# Editing a nanobody against a Nocardia carrier domain protein

The target is a carrier domain-containing protein from Nocardia asteroides, and the sequence used here may be just one domain of it.

Target sequence: MTHAELVSKLVEILGEVTEGAVPPNVDTTGPQSIRALKLTSVKLLAFMVEVEDVLGIEWDDDMAPDTTASFEALAGYIYRQQQEAGAR

The binder is a 124-residue nanobody, which starts as: DVQLVESGGGLVQPGGSLRLSCAYSGSSVRVYIVDWYRQAPGKERELVAGIPLVSWMPADSTNYADSVKGRFTISRDSAKNTVYLQMNSLKPEDTAVYYCNALTIVGITEYYYWGQGTQVTVSS

This is the structural model for those sequences.
């Protein structure tokens, strides 16, 4: 998937996890675009777990601390992981 | 199924310290958060502190009840599947049974598991 397609997919998943509280037209720009939503820790956790499940990935322990702060950072992490898997 | 075993409780004088341990285990489910709760006689169970077990959660996901901030420290050792509660400057008001609680997620459903508890008594 492209980075832009990943951002769109993340918004879709977050909408499902939040039962529609995060709309499809949420602002995905900037380094705080997820953090600005002020999700509870449990909702952020459920989102991250559902992303793993839907995309068939596993988050690494070495993920940068800011990766979960924005859609662009999280999509970038996933994109790089998919490129590494595809190169093999 | 997740199993939780608390240890480290006991009798201590006011101003003293204790370190509680919560060992968690389970064959097929990942534990994402461990919380410490306490319950004094005749009172409701209350949250004391919580810590994520995954590094990709924000640092502010570690939290403390106001009544214990600055005195208690929650920490984890993932290699040992154990969460600790270091309790310093103990007060008689900290007397309670302390429970650990584990959060798992299967699909989009949250599941919570409880330990059996360990008694902490702060008394002269």
């Amino acid at each position: 998937m492209t980075h832009a397609e990943l951002v769109s997919k993340l918004v879709e998943i977050l909408g499902e996890v939040t039962e529609g509280a995060v709309p499809p037209n949420v602002d995905t720009t900037g380094p705080q675009s997820i953090r600005a939503l002020k999700l509870t820790s449990v909702k952020l956790l459920a989102f991250m777990v559902e992303v793993e499940d839907v995309l068939g990935i596993e988050w690494d322990d070495d993920m940068a601390p800011d990766t979960t702060a924005s859609f662009e950072a999280l999509a970038g992490y996933i994109y790089r992981q998919q490129q590494e898997a595809g190169a093999r | 199924d997740v199993q939780l075993v608390e240890s480290g409780g006991g009798l201590v004088q006011p101003g003293g310290s204790l370190r509680l341990s919560c060992a968690y285990s389970g064959s097929s489910v990942r534990v994402y958060i461990v919380d410490w709760y306490r319950q004094a006689p005749g009172k409701e169970r209350e949250l004391v502190a919580g810590i994520p077990l995954v590094s990709w959660m924000p640092a502010d996901s570690t939290n403390y009840a106001d009544s214990v901030k600055g005195r208690f420290t929650i920490s984890r050792d993932s290699a040992k599947n154990t969460v600790y509660l270091q309790m310093n400057s103990l007060k008689p008001e900290d007397t309670a049974v302390y429970y650990c609680n584990a959060l798992t997620i299967v699909g989009i459903t949250e599941y919570y598991y409880w330990g059996q508890g360990t008694q902490v008594t702060v008394s002269s």

The site centers on a helical stretch of the target that displays Val42, Leu44, Leu45, Ala46, Met48 and Val49. Acidic Glu50, Glu52 and Asp53 follow, and a neighboring loop runs from Trp59 through Asp61 to Ala64. Numbering is sequential along each chain, with no antibody scheme applied.

All structures and binding outcomes here are computed predictions, not measurements. Each mutant is made from the running best, initially the starting design, and compared with it.

## Y32L/L103P

In the binder's CDR1, Tyr32 rests on the target's Leu45 and Val49, while Leu103 in CDR3 touches Val42. Y32L/L103P appears to impair predicted binding. The mutant has no reliable pose, and blame cannot be divided between the smaller side chain and the backbone-constraining proline.

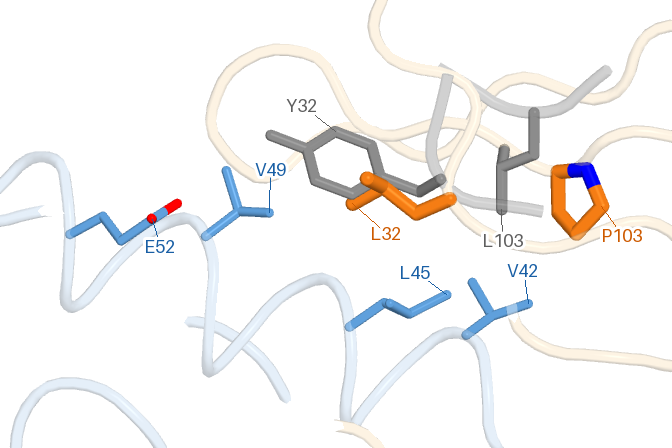
Y32L/L103P near target Val42, Leu45 and Val49, with old side chains gray, new ones orange and target residues blue. In every panel, a dashed line is a polar contact in that particular model; the text follows the consensus of the predictions, so the two can differ.

## W56A

The binder's Trp56, in CDR2, nestles among target Leu45, Met48, Trp59 and Met63. Assuming the binder acquires W56A, the complex is predicted to be far less stable. No trustworthy pose emerges, probably because a methyl group cannot fill the space the indole occupied.

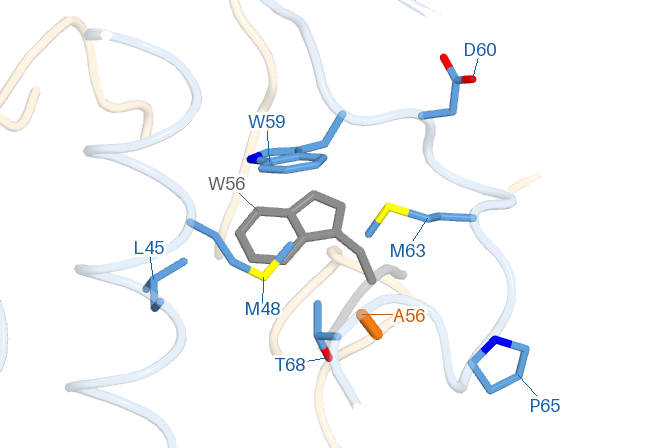
W56A with target Leu45, Met48, Trp59 and Met63.

## R30K

Arg30, in the binder's CDR1, has no consistent contact with the target. Looking at R30K, the predicted binding verdict is neutral. Lysine finds no steady partner either, and although binder Ser61 gains a hydrogen bond to target Ser41, the edit is not kept.

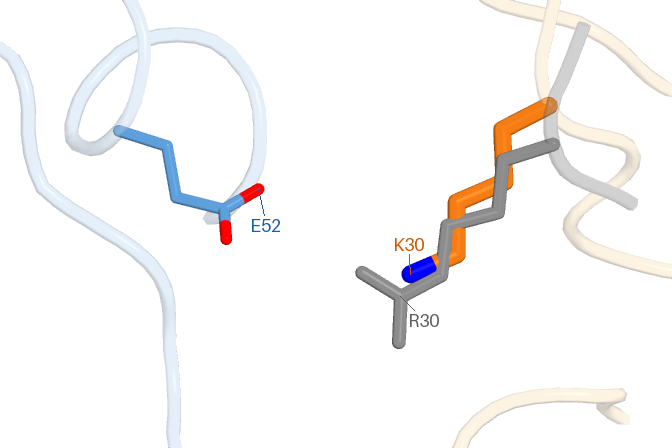
R30K near target Glu52.

## W56L

This edit puts a branched hydrophobe in place of binder Trp56, whose ring spans the target's helix and loop. Honestly, the W56L mutant looks like a big step backward in the prediction. Again the pose is uncertain, suggesting that greasiness is insufficient without tryptophan's size and shape.

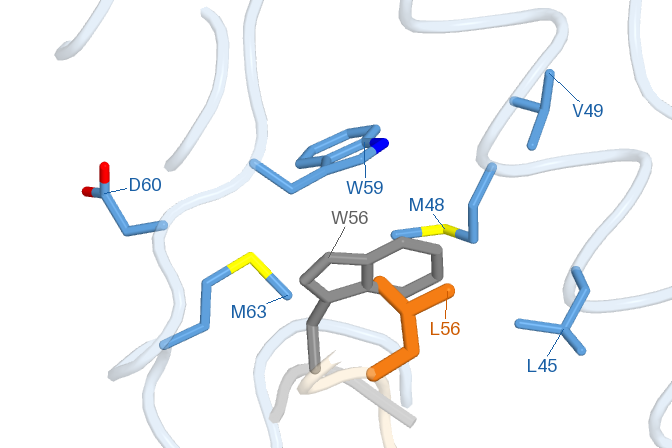
W56L with target Leu45, Met48, Trp59 and Met63.

## I108R

Ile108, in the binder's CDR3, only grazes target Glu50. Probably, I108R leaves the binder holding the target more tightly, as modelled. Arginine lies against Glu50 and forms a salt bridge with it, so complementary charge is the likely reason. This mutant becomes the running best.

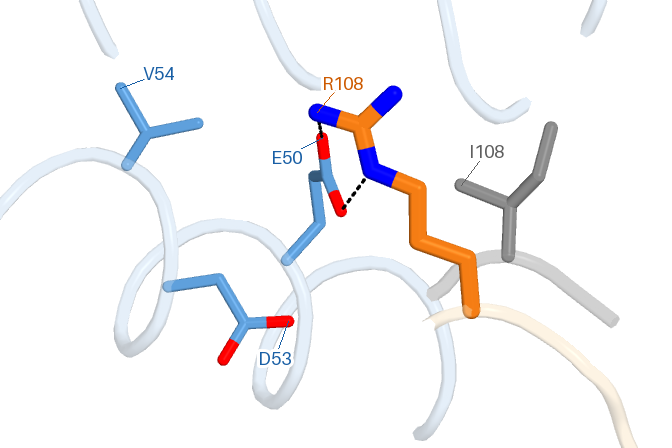
I108R with target Glu50 and Asp53.

## S55E

The binder's Ser55, in CDR2, hydrogen-bonds to the backbone of target Asp61. Once the S55E variant is considered, binding is expected to stay level with the running best. Glutamate leans on Asp61 without that bond, perhaps an even trade, and serine stays.

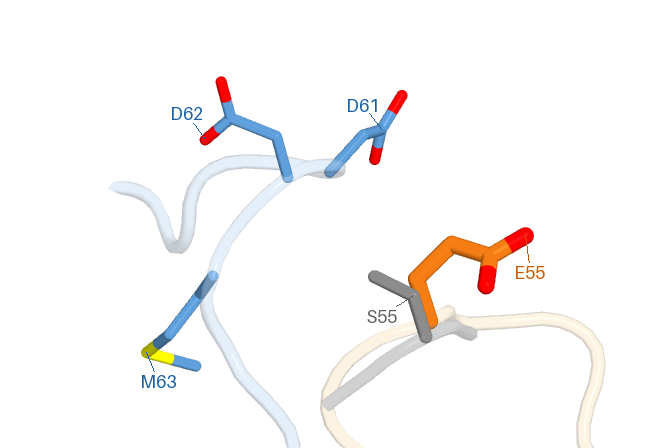
S55E with target Asp61, Asp62 and Met63.

## S55D/I105F

Binder Ser55 bonds to the target's Asp61 backbone, and Ile105 in CDR3 covers Leu45, Ala46 and Val49. S55D/I105F appears to improve predicted binding greatly. Asp55 makes a backbone-to-backbone hydrogen bond with Asp61, and Phe105 covers the same hydrophobic patch as isoleucine did.

Elsewhere, binder Trp56, Pro58 and Glu110 pick up contacts with target Thr68, Arg35 and Val42, respectively. The whole interface may be better seated, though this mutant cannot assign credit to either edit. Both join the running best.

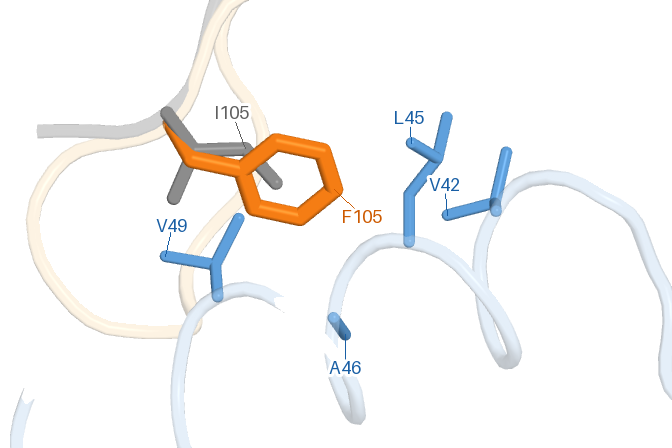
I105F with target Leu45, Ala46 and Val49.

## I33Y/G107L

The binder's Ile33, in CDR1, touches target Leu45, while Gly107 in CDR3 skims Val49 and Asp53. Assuming the binder acquires I33Y/G107L, the modelled complex will be less stable. Tyr33 still meets Leu45, but Leu107 finds no lasting contact, and binder Trp56 and Pro58 let go of Thr68 and Arg35. Added bulk at either position might shift the binder.

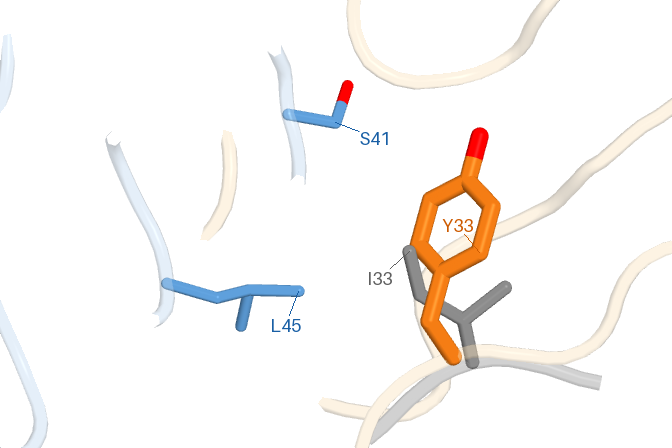
I33Y with target Ser41 and Leu45.

## R108V

Binder Arg108 sits against target Glu50. Looking at R108V, the predicted binding verdict is unfavorable. Valine still touches Glu50, but binder Glu110 loses Val42. Like the original isoleucine, valine cannot pair with a carboxylate, which supports charge as arginine's advantage.

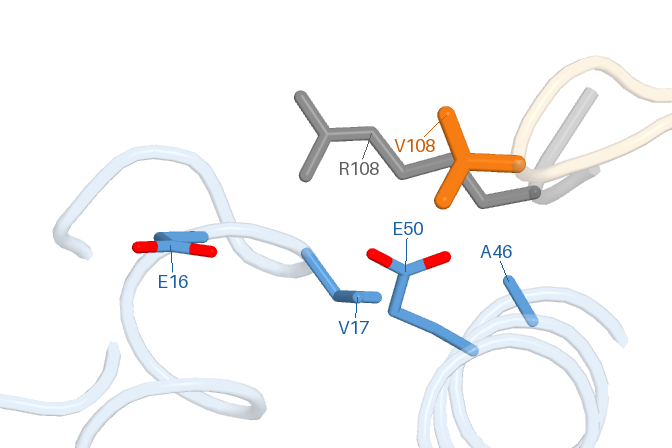
R108V with target Ala46 and Glu50.

## R30K on the current background

In the present running best, binder Arg30 forms a salt bridge with target Asp61. Honestly, the R30K mutant looks like an improvement in this prediction. Lysine keeps the bridge, and binder Val54 now settles against Asp61 too.

The same edit was neutral when position 30 had no steady partner, so the shorter side chain may matter only once it engages the loop. Lys30 is carried forward.

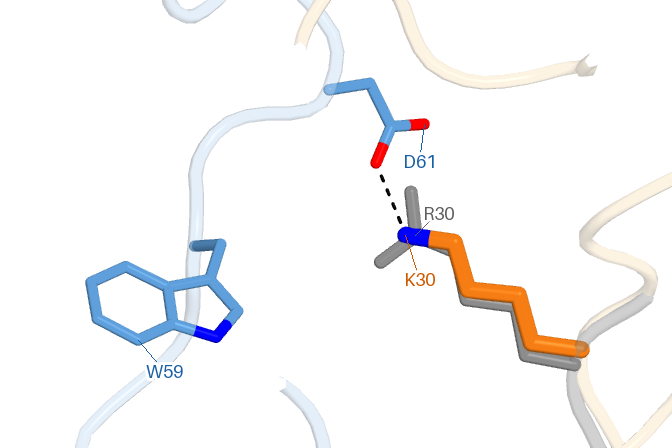
R30K with target Trp59 and Asp61.

## F105I

This edit restores isoleucine where binder Phe105 covers target Leu45, Ala46 and Val49. Probably, F105I leaves the binder with a looser predicted hold on the target. Isoleucine keeps Leu45 and Val49 but here misses Ala46. This isolates a benefit from phenylalanine, plausibly its broader nonpolar face.

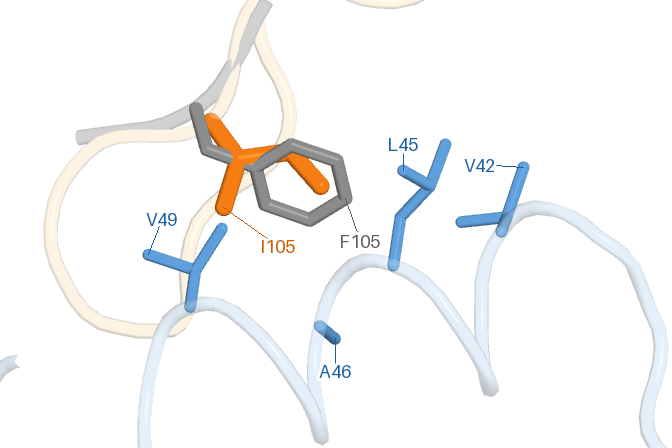
F105I with target Leu45, Ala46 and Val49.

## Y112W

Tyr112, in the binder's CDR3, just brushes target Val42. Once the Y112W variant is considered, binding is expected to decrease relative to the running best. Tryptophan makes the same glancing contact, so the contacts do not explain the drop.

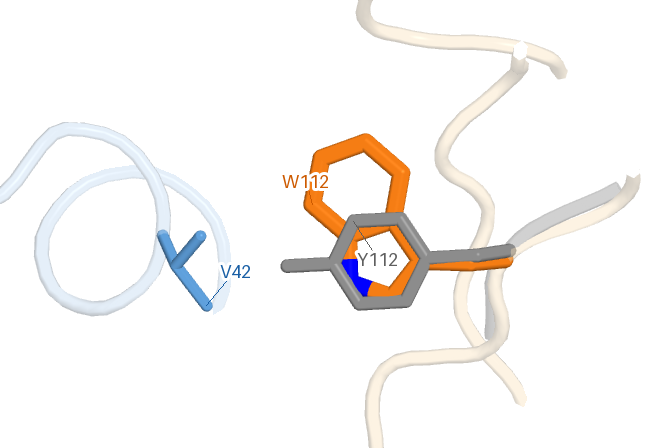
Y112W beside target Val42.

## P58L

The binder's Pro58, in CDR2, rests against target Arg35 and Leu44. P58L appears to impair predicted binding. Leucine holds neither contact steadily. Proline's ring may both fit this spot and keep the loop in shape.

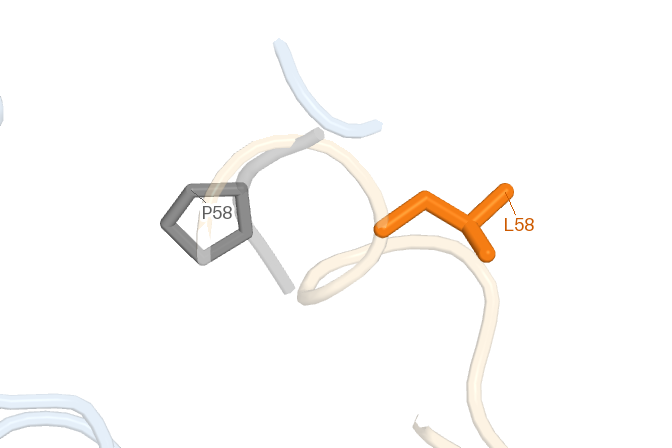
P58L, with the old binder laid onto the new pose and no target residue close enough to draw.

## G107D

Binder Gly107 lies at the fringe of target Val49 and Asp53. Assuming the binder acquires G107D, the complex is expected to be less stable. Aspartate gains no steady contact and could be repelled by Asp53. Since leucine also found no partner here, albeit in a double mutant, the loop may simply prefer glycine's small size and flexibility.

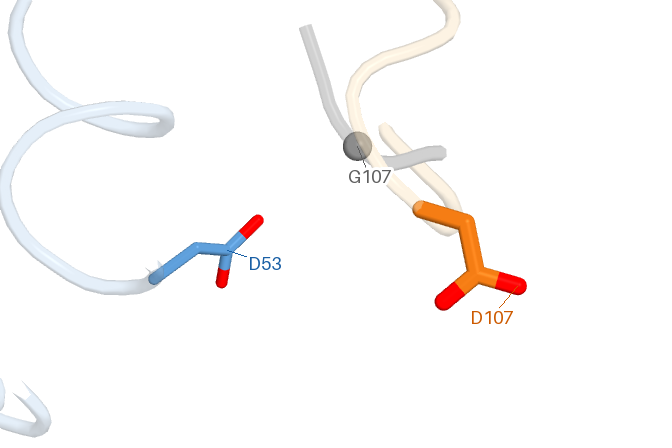
G107D near target Asp53.

## I33L

Binder Ile33 presses on target Leu45. Looking at I33L, the computed binding verdict is unfavorable. Leucine hardly reaches Leu45, and although binder Leu103 gains Val42, the contacts from binder Lys30, Val54 and Asp55 to Asp61 give way. Isoleucine's branching may help set the binder's angle, which would also fit the earlier Tyr33 mutant.

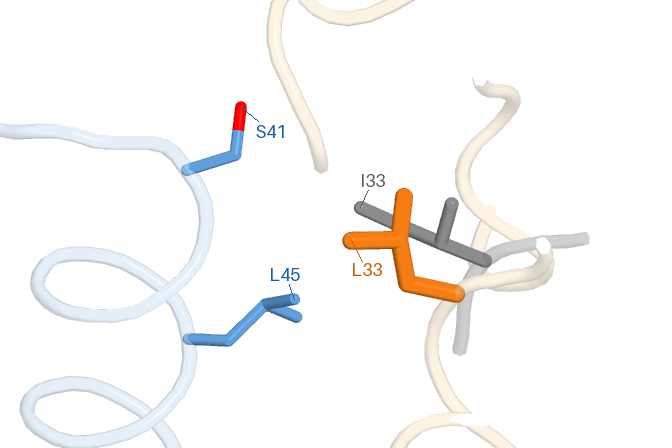
I33L with target Ser41 and Leu45.

## Y32D

The ring of binder Tyr32 lies across target Leu45 and Val49. Honestly, the Y32D mutant looks like a major step backward for predicted binding. Aspartate retains only Leu45. Binder Ile33 and Leu103 gain Val42 and Arg108 gains Asp53, but binder Val54 and Asp55 lose contacts with the target's loop. A short, charged side chain is probably poor cover for this hydrophobic patch.

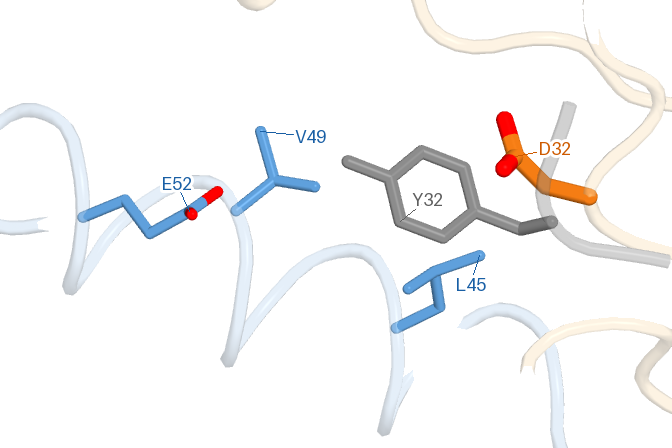
Y32D with target Leu45, Val49 and Glu52.

## W56H

Binder Trp56 now touches target Leu45, Met48, Asp61, Met63 and Thr68, with backbone hydrogen bonds to Met63 and Thr68. Probably, W56H leaves the binder gripping the target far less tightly, as modelled. Histidine reaches Met48, Trp59 and Met63, but those hydrogen bonds vanish, along with the links from binder Lys30, Val54 and Asp55 to Asp61.

Binder Arg108 gains target Glu16, evidently without compensating. As with alanine and leucine, the replacement seems too small for the pocket.

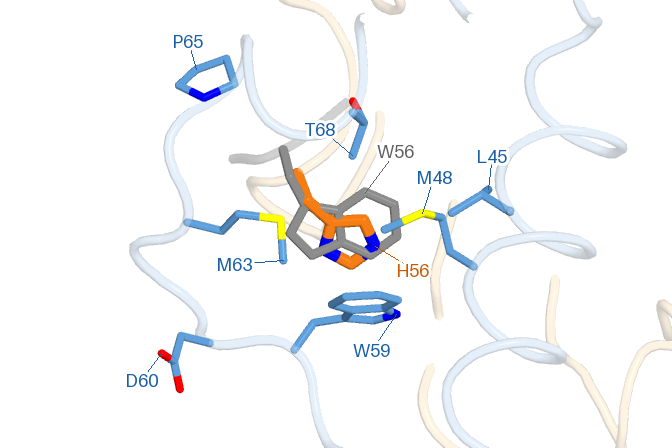
W56H with target Leu45, Met48, Trp59, Met63 and Thr68.

## F105Y

This edit adds a hydroxyl to binder Phe105, which sits over target Leu45, Ala46 and Val49. Once the F105Y variant is considered, binding is expected to fall far below the running best. Tyrosine misses Ala46, binder Trp56 loses its backbone bond to Met63, and Pro58 and Glu110 slip off Arg35 and Val42.

New hydrogen bonds from binder Tyr32 and Ser61 to target Glu52 and Ser41 do not rescue it. The hydroxyl may be too polar or too long for this patch.

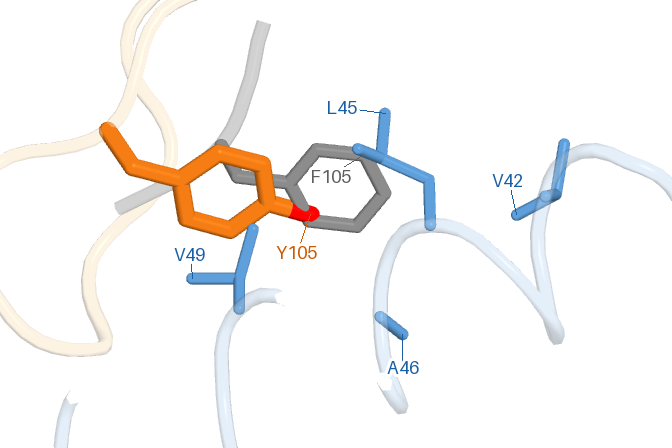
F105Y with target Leu45, Ala46 and Val49.

## The final design

The best design overall carries R30K/S55D/I105F/I108R. It is predicted to bind far better than the starting design, with a confidently modelled interface.

Final sequence: DVQLVESGGGLVQPGGSLRLSCAYSGSSVKVYIVDWYRQAPGKERELVAGIPLVDWMPADSTNYADSVKGRFTISRDSAKNTVYLQMNSLKPEDTAVYYCNALTFVGRTEYYYWGQGTQVTVSS

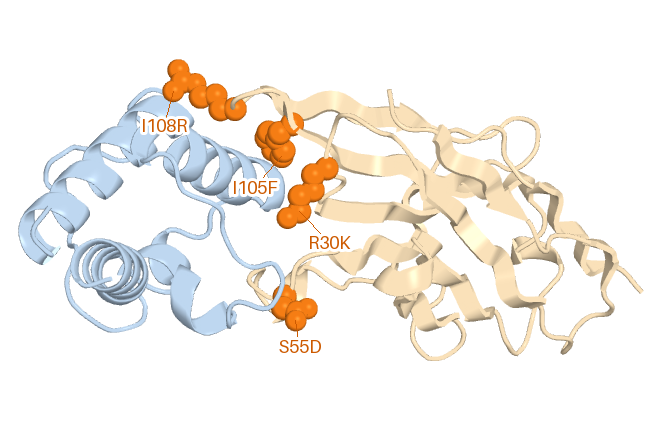
The final complex, with the target pale blue, the binder pale orange and side chains that differ from the start as orange spheres.

## What this target wants

The predictions favor a hydrophobic core around the target's Leu45. Binder Trp56 fills the space between helix and loop, while Tyr32, Ile33 and Phe105 cover the helix. Met57 and Pro58 extend that cover to Leu44, and Glu110 touches Val42.

At the rim, they favor positive side chains facing the target's acids: Arg108 for Glu50 and, once it can reach, Lys30 for Asp61. Position 55 hydrogen-bonds through its backbone and accepts aspartate, whose own contribution was never isolated.

The predictions argue against shrinking binder Trp56, putting an acid at 32, adding a hydroxyl at 105 or removing the charge at 108. They also favor leaving Ile33, Pro58, Gly107 and Tyr112 alone. Even close chemical relatives can fare worse here, so shape seems to matter alongside hydrophobicity.